# Antibody recognition of an archaeal elongation factor-like protein

The target was a translation elongation factor-like protein from a Candidatus Heimdallarchaeota archaeon, or possibly one domain of it: MLAEEKVGEVFKFFAEPSVAAINVSDEIKIGDEIQFLGATTCFKMKVKSMEIEGESVEKVTAGQKVGIKVPERVRPNDEVYRVTE

The starting binder was an antibody Fv: VH: EVQLQESGPSLVKPSQTLSLTCSVTGDAITSNIWSWIRKFPGNKLEYMGYIYDDGSTAYHPSLKSRISITRDTSKNQHYLQLSSVTTEDTATYYCANGPPEYWGEGTLVTVSA VL: DIVLTQSPATLSVTPGDSVSLSCRASQSVSAMLHWYQQKSHESPRLLIKYVSRRESGIPSRFSGSGSGTDFTLSINSVETEDFGMYFCQQAYLSDMTFGGGTKLEIK

The two are predicted to dock like this:
């Protein structure tokens, strides 16, 4: 059973670079496995890089806005969860 | 928070077009996916279609020739039009935000001669 | 269309019983499976999203489980306020359908 902690919510998707812009609500670190869940969105990924305003970061915390490159389209209000096994 | 309210006629004659309005408060319709769902007598639910945040639509194949979902972003409203109705279109009609769906109050529409 | 088959069609129980409601999909719907409750004269209410995620404000006696094609809504110790209709919905790849529902009624 997946442990399910919401870590953020998508507010914008940049199609050309395939980047999700996320309002962070709990810590996300490089190496975390996260899951995007929305109306038409359902996928998991490992966080390999994150950017705040174009600068690479290793960790983000609640209240920050982060860009994460994603393998599939996401939409505003898609939820982001940390996956634990 | 986000509230959805259906409005429109409660009685429509066969062969006419059923037109309903969904009024949304508490969020902009351009930031969500909005759907129309109906419940027939006998508790059967049918997903009619939805409008994406970019204005594109998807419709249930059985309704595709008769259905239109549109929006007016300045009024924060979505609209359902279902043409050439019959008594089999009698149902409670819901607008919703989703999926997963957050439902409006619903409005009963009766199609009767 | 992806067909969702809910069983049983009607489930008659006494308050305090624990029950399980089944939803079976004709093909995999991944995690895109949601559960709703509809009481008489009310709109449907979201109970469980994405198979097992309880919606905020939903009592902990409700839980969801399953994967792929077989899904279960469980109600531990049914309360009188729980009687009504229960529907599953799949939203996989924008092909969205509802199950036929299970009526939970007092014995």
């Amino acid at each position: 059973m997946l442990a399910e902690e919401k870590v953020g919510e998508v507010f914008k998707f940049f199609a050309e670079p395939s980047v999700a812009a996320i309002n962070v609500s709990d810590e996300i670190k490089i190496g975390d496995e996260i899951q995007f869940l929305g109306a038409t969105t359902c996928f998991k990924m490992k966080v390999k890089s994150m950017e705040i305003e174009g600068e690479s970061v290793e960790k983000v915390t609640a209240g920050q806005k982060v860009g994460i490159k994603v393998p599939e389209r996401v939409r505003p209000n898609d939820e982001v969860y940390r996956v634990t096994e | 928070e986000v509230q959805l309210q259906e409005s429109g006629p409660s009685l429509v004659k066969p062969s006419q077009t059923l037109s309903l309005t969904c009024s949304v408060t508490g969020d902009a319709i351009t930031s969500n996916i909005w759907s129309w769902i109906r419940k027939f007598p006998g508790n059967k639910l049918e997903y009619m279609g939805y409008i994406y945040d970019d204005g594109s639509t998807a419709y249930h194949p059985s309704l595709k020739s008769r259905i239109s979902i549109t929006r007016d972003t300045s009024k924060n409203q979505h609209y359902l039009q279902l043409s050439s109705v019959t008594t089999e279109d009698t149902a409670t009609y819901y607008c919703a935000n989703g999926p997963p769906e957050y439902w409006g109050e619903g409005t009963l529409v009766t199609v009767s001669a | 269309d992806i067909v969702l088959t809910q069983s049983p069609a009607t489930l008659s129980v006494t308050p305090g019983d624990s029950v399980s409601l089944s939803c079976r999909a004709s093909q995999s719907v991944s995690a895109m499976l949601h559960w709703y409750q509809q009481k008489s004269h009310e709109s449907p209410r979201l109970l469980i999203k994405y198979v097992s995620r309880r919606e905020s404000g939903i009592p902990s006696r409700f839980s969801g489980s399953g994967s792929g094609t077989d899904f279960t809504l469980s109600i531990n110790s049914v309360e009188t306020e729980d009687f009504g209709m229960y529907f599953c919905q799949q939203a996989y790849l924008s092909d969205m359908t509802f199950g036929g529902g299970t009526k939970l009624e007092i014995k």

Binder residues carry the prefix H: (heavy chain) or L: (light chain), and target residues have none. Numbering runs sequentially along each chain, without an antibody numbering scheme. All structures and effects on binding described here were predicted by computer, not measured experimentally.

The site centred on a loop, G38 to T41, flanked by the strand residues Q35, L37 and C42. Nearby lay the helical residue L2 and a second stretch bearing R75, N77, E79 and Y81. In the starting model, the light chain covered L37, G38 and T40 to C42 and paired L:K49 with E79, while the heavy chain met A39, T40, R75 and N77. Each design was compared with its parent, the best design up to that point.

## 1. H:S31N

H:S31, in CDR-H1, made a backbone hydrogen bond to N77. Replacing it with asparagine was predicted to be harmless but brought no gain, so the parent was kept. The bond persisted, as might be expected of an interaction that does not use the side chain.

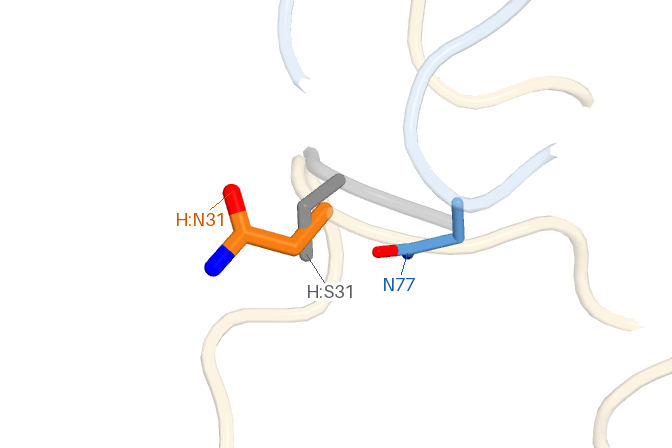
H:S31N beside N77, with the old side chain in gray, the new one in orange and the target in blue. Throughout, dashed lines are the polar contacts of just the one model drawn; the discussion ignores those that don't recur across predictions.

## 2. L:M32W

L:M32, in CDR-L1, lay against T40, T41 and C42. The tryptophan design came out far behind in the prediction and could not be placed reliably on the target. A flexible methionine can probably follow the contour of this loop in a way that a bulky, rigid indole cannot.

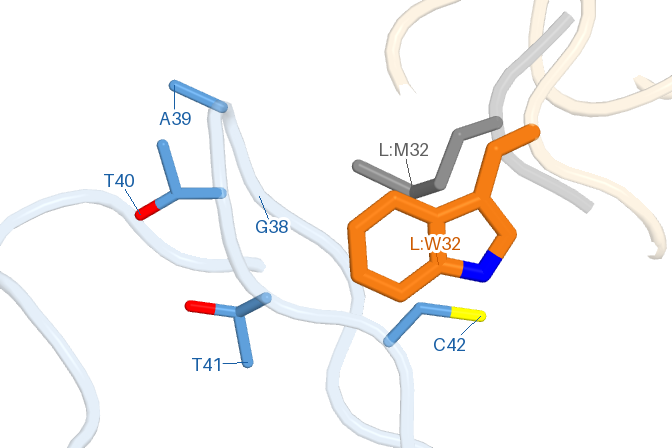
L:M32W laid onto the parent's pose, beside target residues G38 to C42.

## 3. H:P99D

Aspartate replaced the CDR-H3 proline that rested on A39. The mutation was predicted to be very harmful, and no dependable binding geometry emerged. One likely cost was stripping water from a carboxylate next to an alanine methyl group, which offers nothing to compensate the charge.

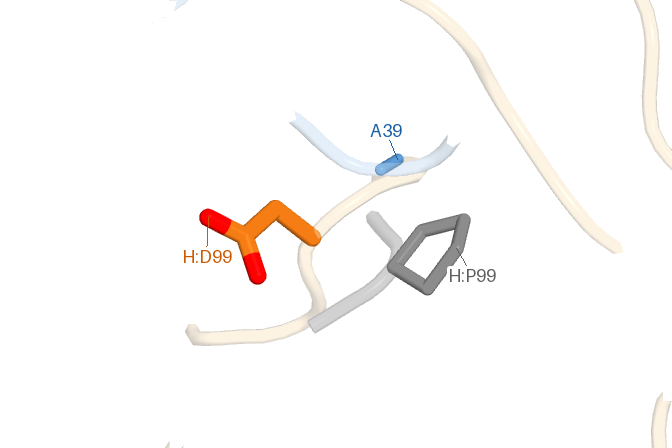
H:P99D and target residue A39.

## 4. H:Y52W

The ring of H:Y52, in CDR-H2, leaned on T40 and R75. Tryptophan came out about level in the prediction and was not adopted. It touched the same residues, which suggested that either aromatic side chain could cover the threonine and the long arm of the arginine.

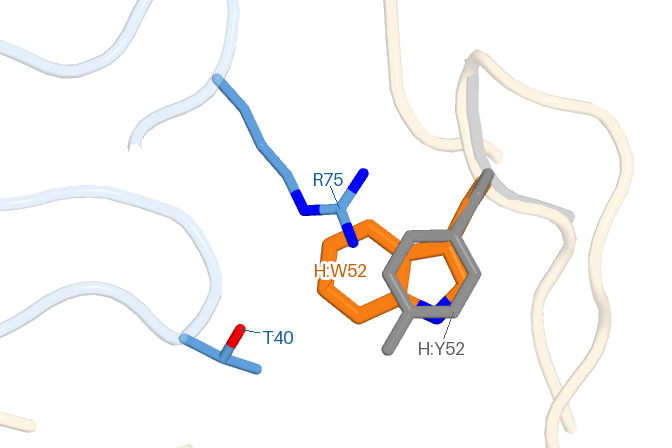
H:Y52W with target residues T40 and R75.

## 5. L:A91F

L:A91, in CDR-L3, only grazed A39. Phenylalanine here was predicted to be harmful, and the antibody's placement became uncertain. The slight contact of the alanine probably did not signal an empty pocket, and a ring may have crowded the target loop.

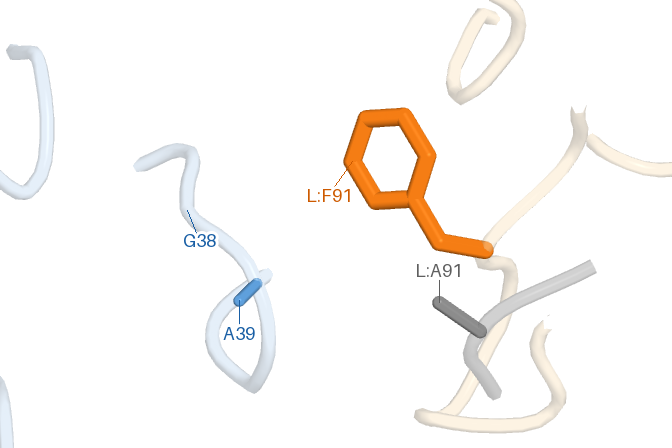
L:A91F near target residues G38 and A39.

## 6. L:Y50I

L:Y50, in CDR-L2, covered L37 and G38 and hydrogen-bonded to the G38 backbone. With isoleucine, the design fell far behind in the prediction, leaving no trustworthy pose to inspect. Glycine leaves its backbone accessible to a flat ring and a hydroxyl, and isoleucine presumably failed because it supplies neither.

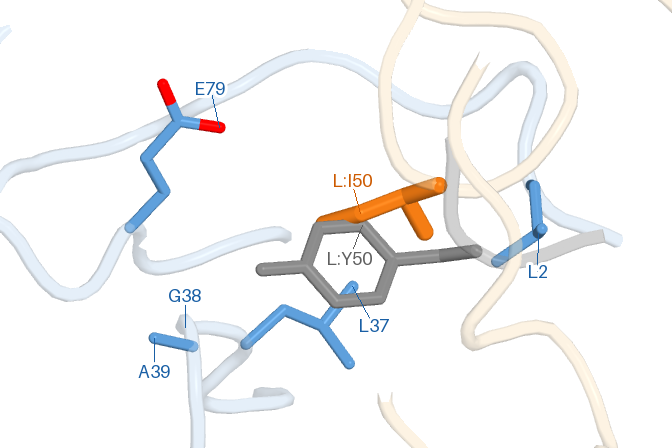
L:Y50I among target residues L2, L37, G38, A39 and E79.

## 7. L:A31L/L:L93S

L:A31, in CDR-L1, scarcely reached C42, and L:L93, in CDR-L3, had no consistent contact with the target. Together the mutations were predicted to be helpful, and this design became the parent.

L:L31 now packed against C42, while L:S93 remained out of contact. On the heavy chain, the backbone bond to N77 passed from H:S31 to H:I29, H:Y52 left T40, and H:D53 lost its salt bridge to R75. Added nonpolar contact from the longer leucine was a plausible source of the gain, although neither mutation was tested alone.

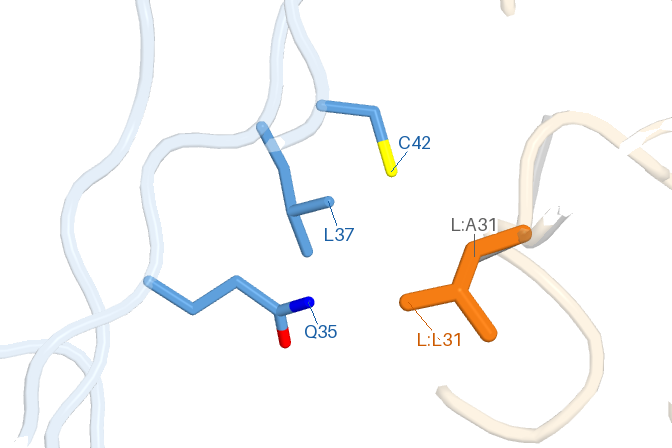
L:A31L facing target residues Q35, L37 and C42.

## 8. L:Y50I

In the new parent, L:Y50 still lay over L37 and G38 and bonded to the G38 backbone. Isoleucine was again predicted to be very harmful, with no reliable arrangement of the complex. The leucine at L:31 evidently could not make up for losing the tyrosine.

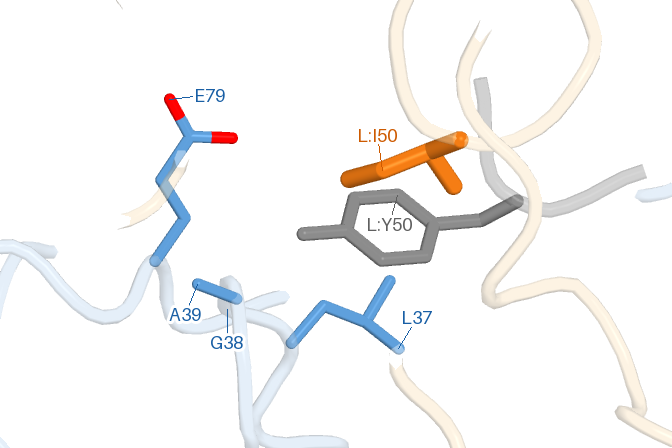
L:Y50I with target residues L37, G38, A39 and E79.

## 9. H:I29S/H:N32Q

Both mutations fell in CDR-H1, where H:I29 made the backbone bond to N77 and H:N32 brushed R75. The pair came out behind in the prediction.

H:Q32 packed against P76 and N77 and hydrogen-bonded to D78 and the P76 backbone. However, H:S29 made no lasting contact, and L:R53 lost a contact it had acquired with E4. Removing the isoleucine may have loosened the loop enough to outweigh the new bonds, but the two effects could not be separated.

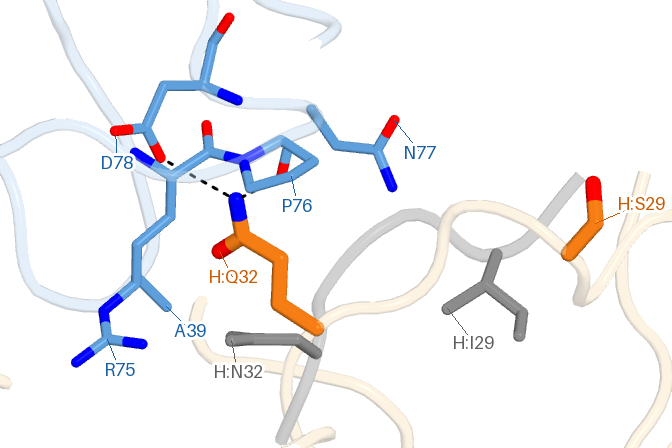
H:I29S/H:N32Q near target residues A39 and R75 to D78.

## 10. L:L31N

The leucine against C42 was exchanged for asparagine, which is similar in size but polar. This was predicted to be harmful. L:N31 only skimmed L2, Q35 and C42, and both the H:I29 bond to N77 and the L:R53 contact with E4 disappeared. The result suggested that leucine's hydrophobic character mattered on this largely nonpolar patch.

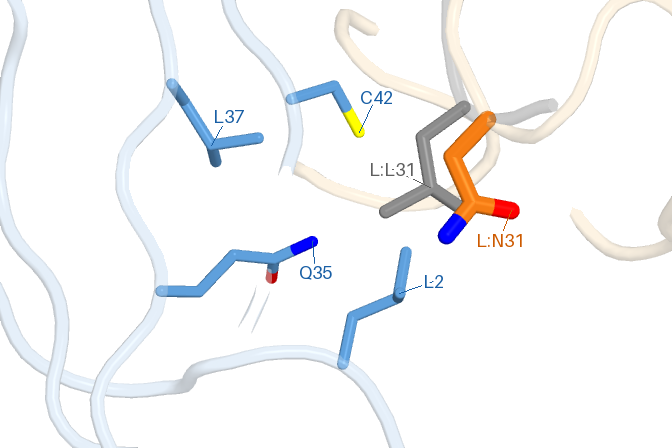
L:L31N with target residues L2, Q35, L37 and C42.

## 11. H:P99I

H:P99, still resting on A39, was changed to isoleucine. The design came out ahead in the prediction and became the parent.

H:I99 itself had no persistent target contact. Instead, H:Y50 and H:Y52 settled against T40 and H:D54 formed a salt bridge with R75, while the H:I29 bond to N77 was lost. The benefit therefore seemed indirect. Replacing proline may have let the heavy chain seat differently, without the charge that aspartate had introduced.

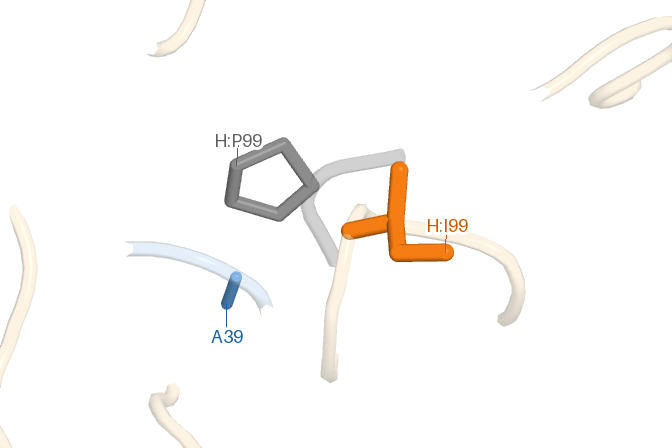
H:P99I and target residue A39.

## 12. L:L31Y

In this parent, L:L31 made only light contact with Q35, L37 and C42. Enlarging it to tyrosine was predicted to be harmful. L:Y31 reached M1, packing against it and bonding to its backbone, while H:D54 lost its salt bridge to R75. The longer side chain may have shifted the antibody, trading a useful ion pair for a hold on a probably mobile chain end.

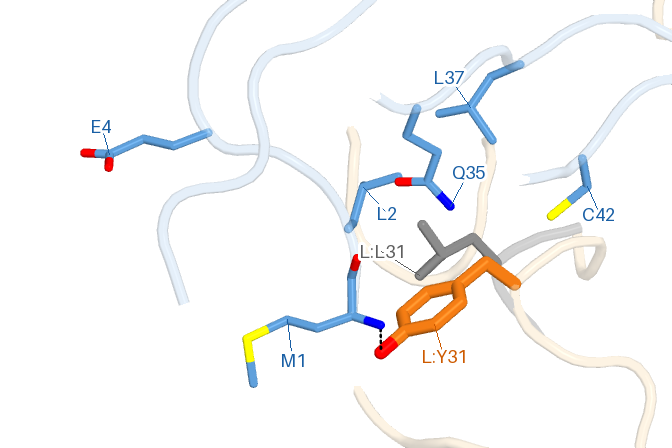
L:L31Y among target residues M1, L2, E4, Q35, L37 and C42.

## 13. H:Y52I/L:S30A

H:Y52 lay against T40 and R75, and L:S30, in CDR-L1, just reached C42. The double mutant finished behind its parent in the prediction. H:I52 kept R75 but lost T40, and L:A30 had no stable contact. Since tryptophan had been tolerated at H:52, the missing aromatic face was a reasonable suspect, though the serine mutation may have contributed.

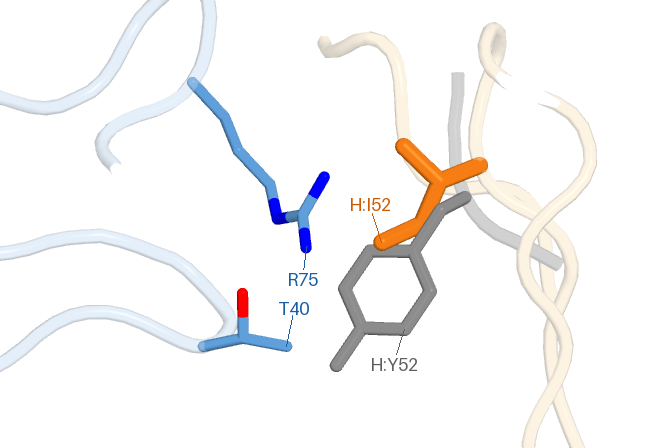
H:Y52I with target residues T40 and R75.

## 14. L:R53V

L:R53, in CDR-L2, now formed a salt bridge with E4 and leaned on Y81. Valine was predicted to be helpful and was carried forward into a new parent.

L:V53 gave up the salt bridge but kept the Y81 contact, and L:L31 gained packing against Q35. Exposed ion pairs often contribute little, and a compact nonpolar side chain may have met Y81 at a lower cost in flexibility while letting the light chain sit closer.

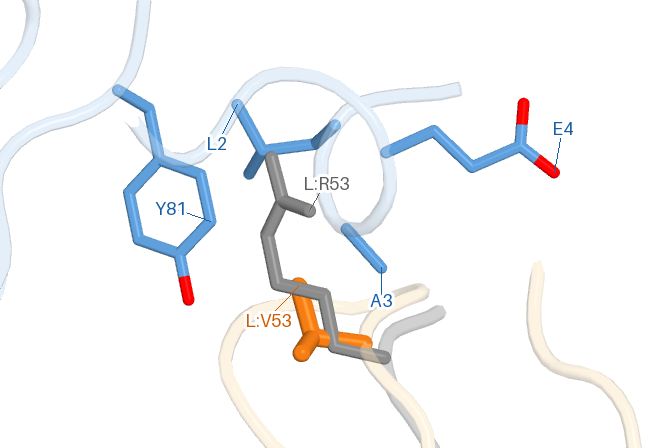
L:R53V near target residues L2, A3, E4 and Y81.

## 15. L:S30R

Arginine replaced the serine at the fringe of C42. In the prediction, this design came out behind.

L:R30 packed against C42, and L:Y50 gained a bond to the L37 backbone. Across the interface, the N77 bond moved from H:T30, which held it in the parent, to H:S31, and H:D53 paired with R75. H:I33 lost its contact with A39, and H:Y52 its hydrogen bond to T40. The local gain may thus have cost the heavy chain some of its fit around the central loop.

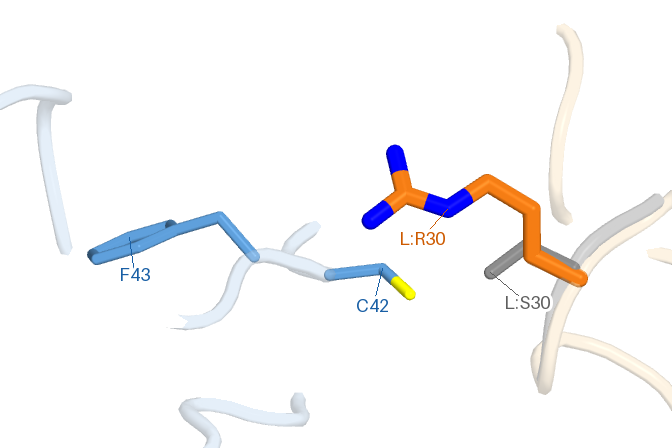
L:S30R beside target residues C42 and F43.

## 16. H:S56D

H:S56, in CDR-H2, had no regular contact with the target. Aspartate was predicted to be harmless but no better, and the parent stood. H:D56 found no partner either, so its charge probably remained in solvent instead of engaging R75.

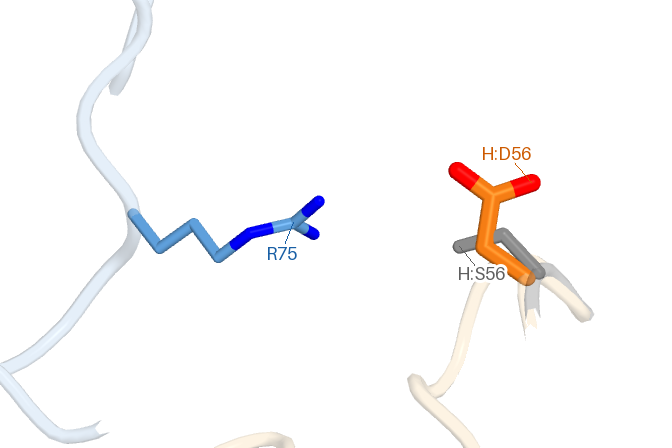
H:S56D and target residue R75.

## 17. H:Y50W

H:Y50, in CDR-H2, rested against T40. Its mutation to tryptophan was predicted to be harmful, and tyrosine was retained.

H:W50 still touched T40, but H:I33 moved from A39 to R75 and H:Y52 lost its hydrogen bond to T40. As in design 15, H:S31 took over the N77 bond from H:T30, and H:D53 paired with R75. The resemblance suggested that extra bulk at either position disturbed the same fit around A39 and T40.

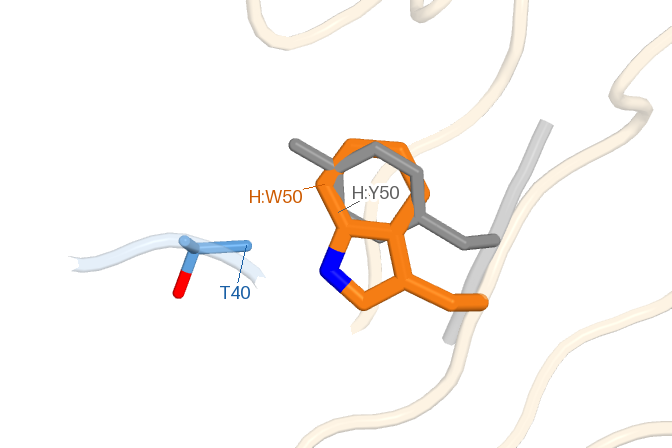
H:Y50W and target residue T40.

## The resulting antibody and its site

Design 14 was the best overall, carrying H:P99I/L:A31L/L:R53V/L:L93S. It came out far ahead of the starting antibody in the prediction, with a confidently modelled interface.

Its sequence was: VH: EVQLQESGPSLVKPSQTLSLTCSVTGDAITSNIWSWIRKFPGNKLEYMGYIYDDGSTAYHPSLKSRISITRDTSKNQHYLQLSSVTTEDTATYYCANGIPEYWGEGTLVTVSA VL: DIVLTQSPATLSVTPGDSVSLSCRASQSVSLMLHWYQQKSHESPRLLIKYVSVRESGIPSRFSGSGSGTDFTLSINSVETEDFGMYFCQQAYSSDMTFGGGTKLEIK

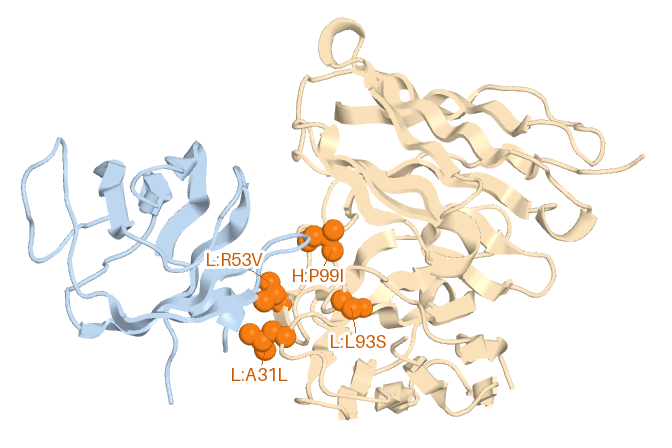
The whole final complex, with the target in pale blue, the binder in pale orange and side chains that differ from the start as orange spheres.

The predictions favored a close fit on both sides of the G38 to T41 loop. On the light chain, this meant tyrosine at L:50 to cover L37 and bond to the G38 backbone, and flexible methionine at L:32 along T40 to C42. Aliphatic side chains of moderate size suited the flank, with leucine at L:31 against L2, Q35 and L37, and valine at L:53 against Y81. The salt bridge from L:K49 to E79 was present at both start and finish but was never tested.

On the heavy chain, the favored arrangement had tyrosine at H:50 against T40, an aromatic ring at H:52 spanning T40 and R75, and isoleucine at H:99, apparently as indirect support. H:I33 covered A39, H:N32 and H:D54 engaged R75, and the H:T30 backbone bonded to N77.

The predictions disfavored larger rings at L:32, L:91 and H:50, isoleucine at L:50, aspartate at H:99, arginine at L:30, and a polar amide or bulky tyrosine at L:31. Overall, they favored preserving the fit around the central loop over adding hydrogen bonds or charges at its margins.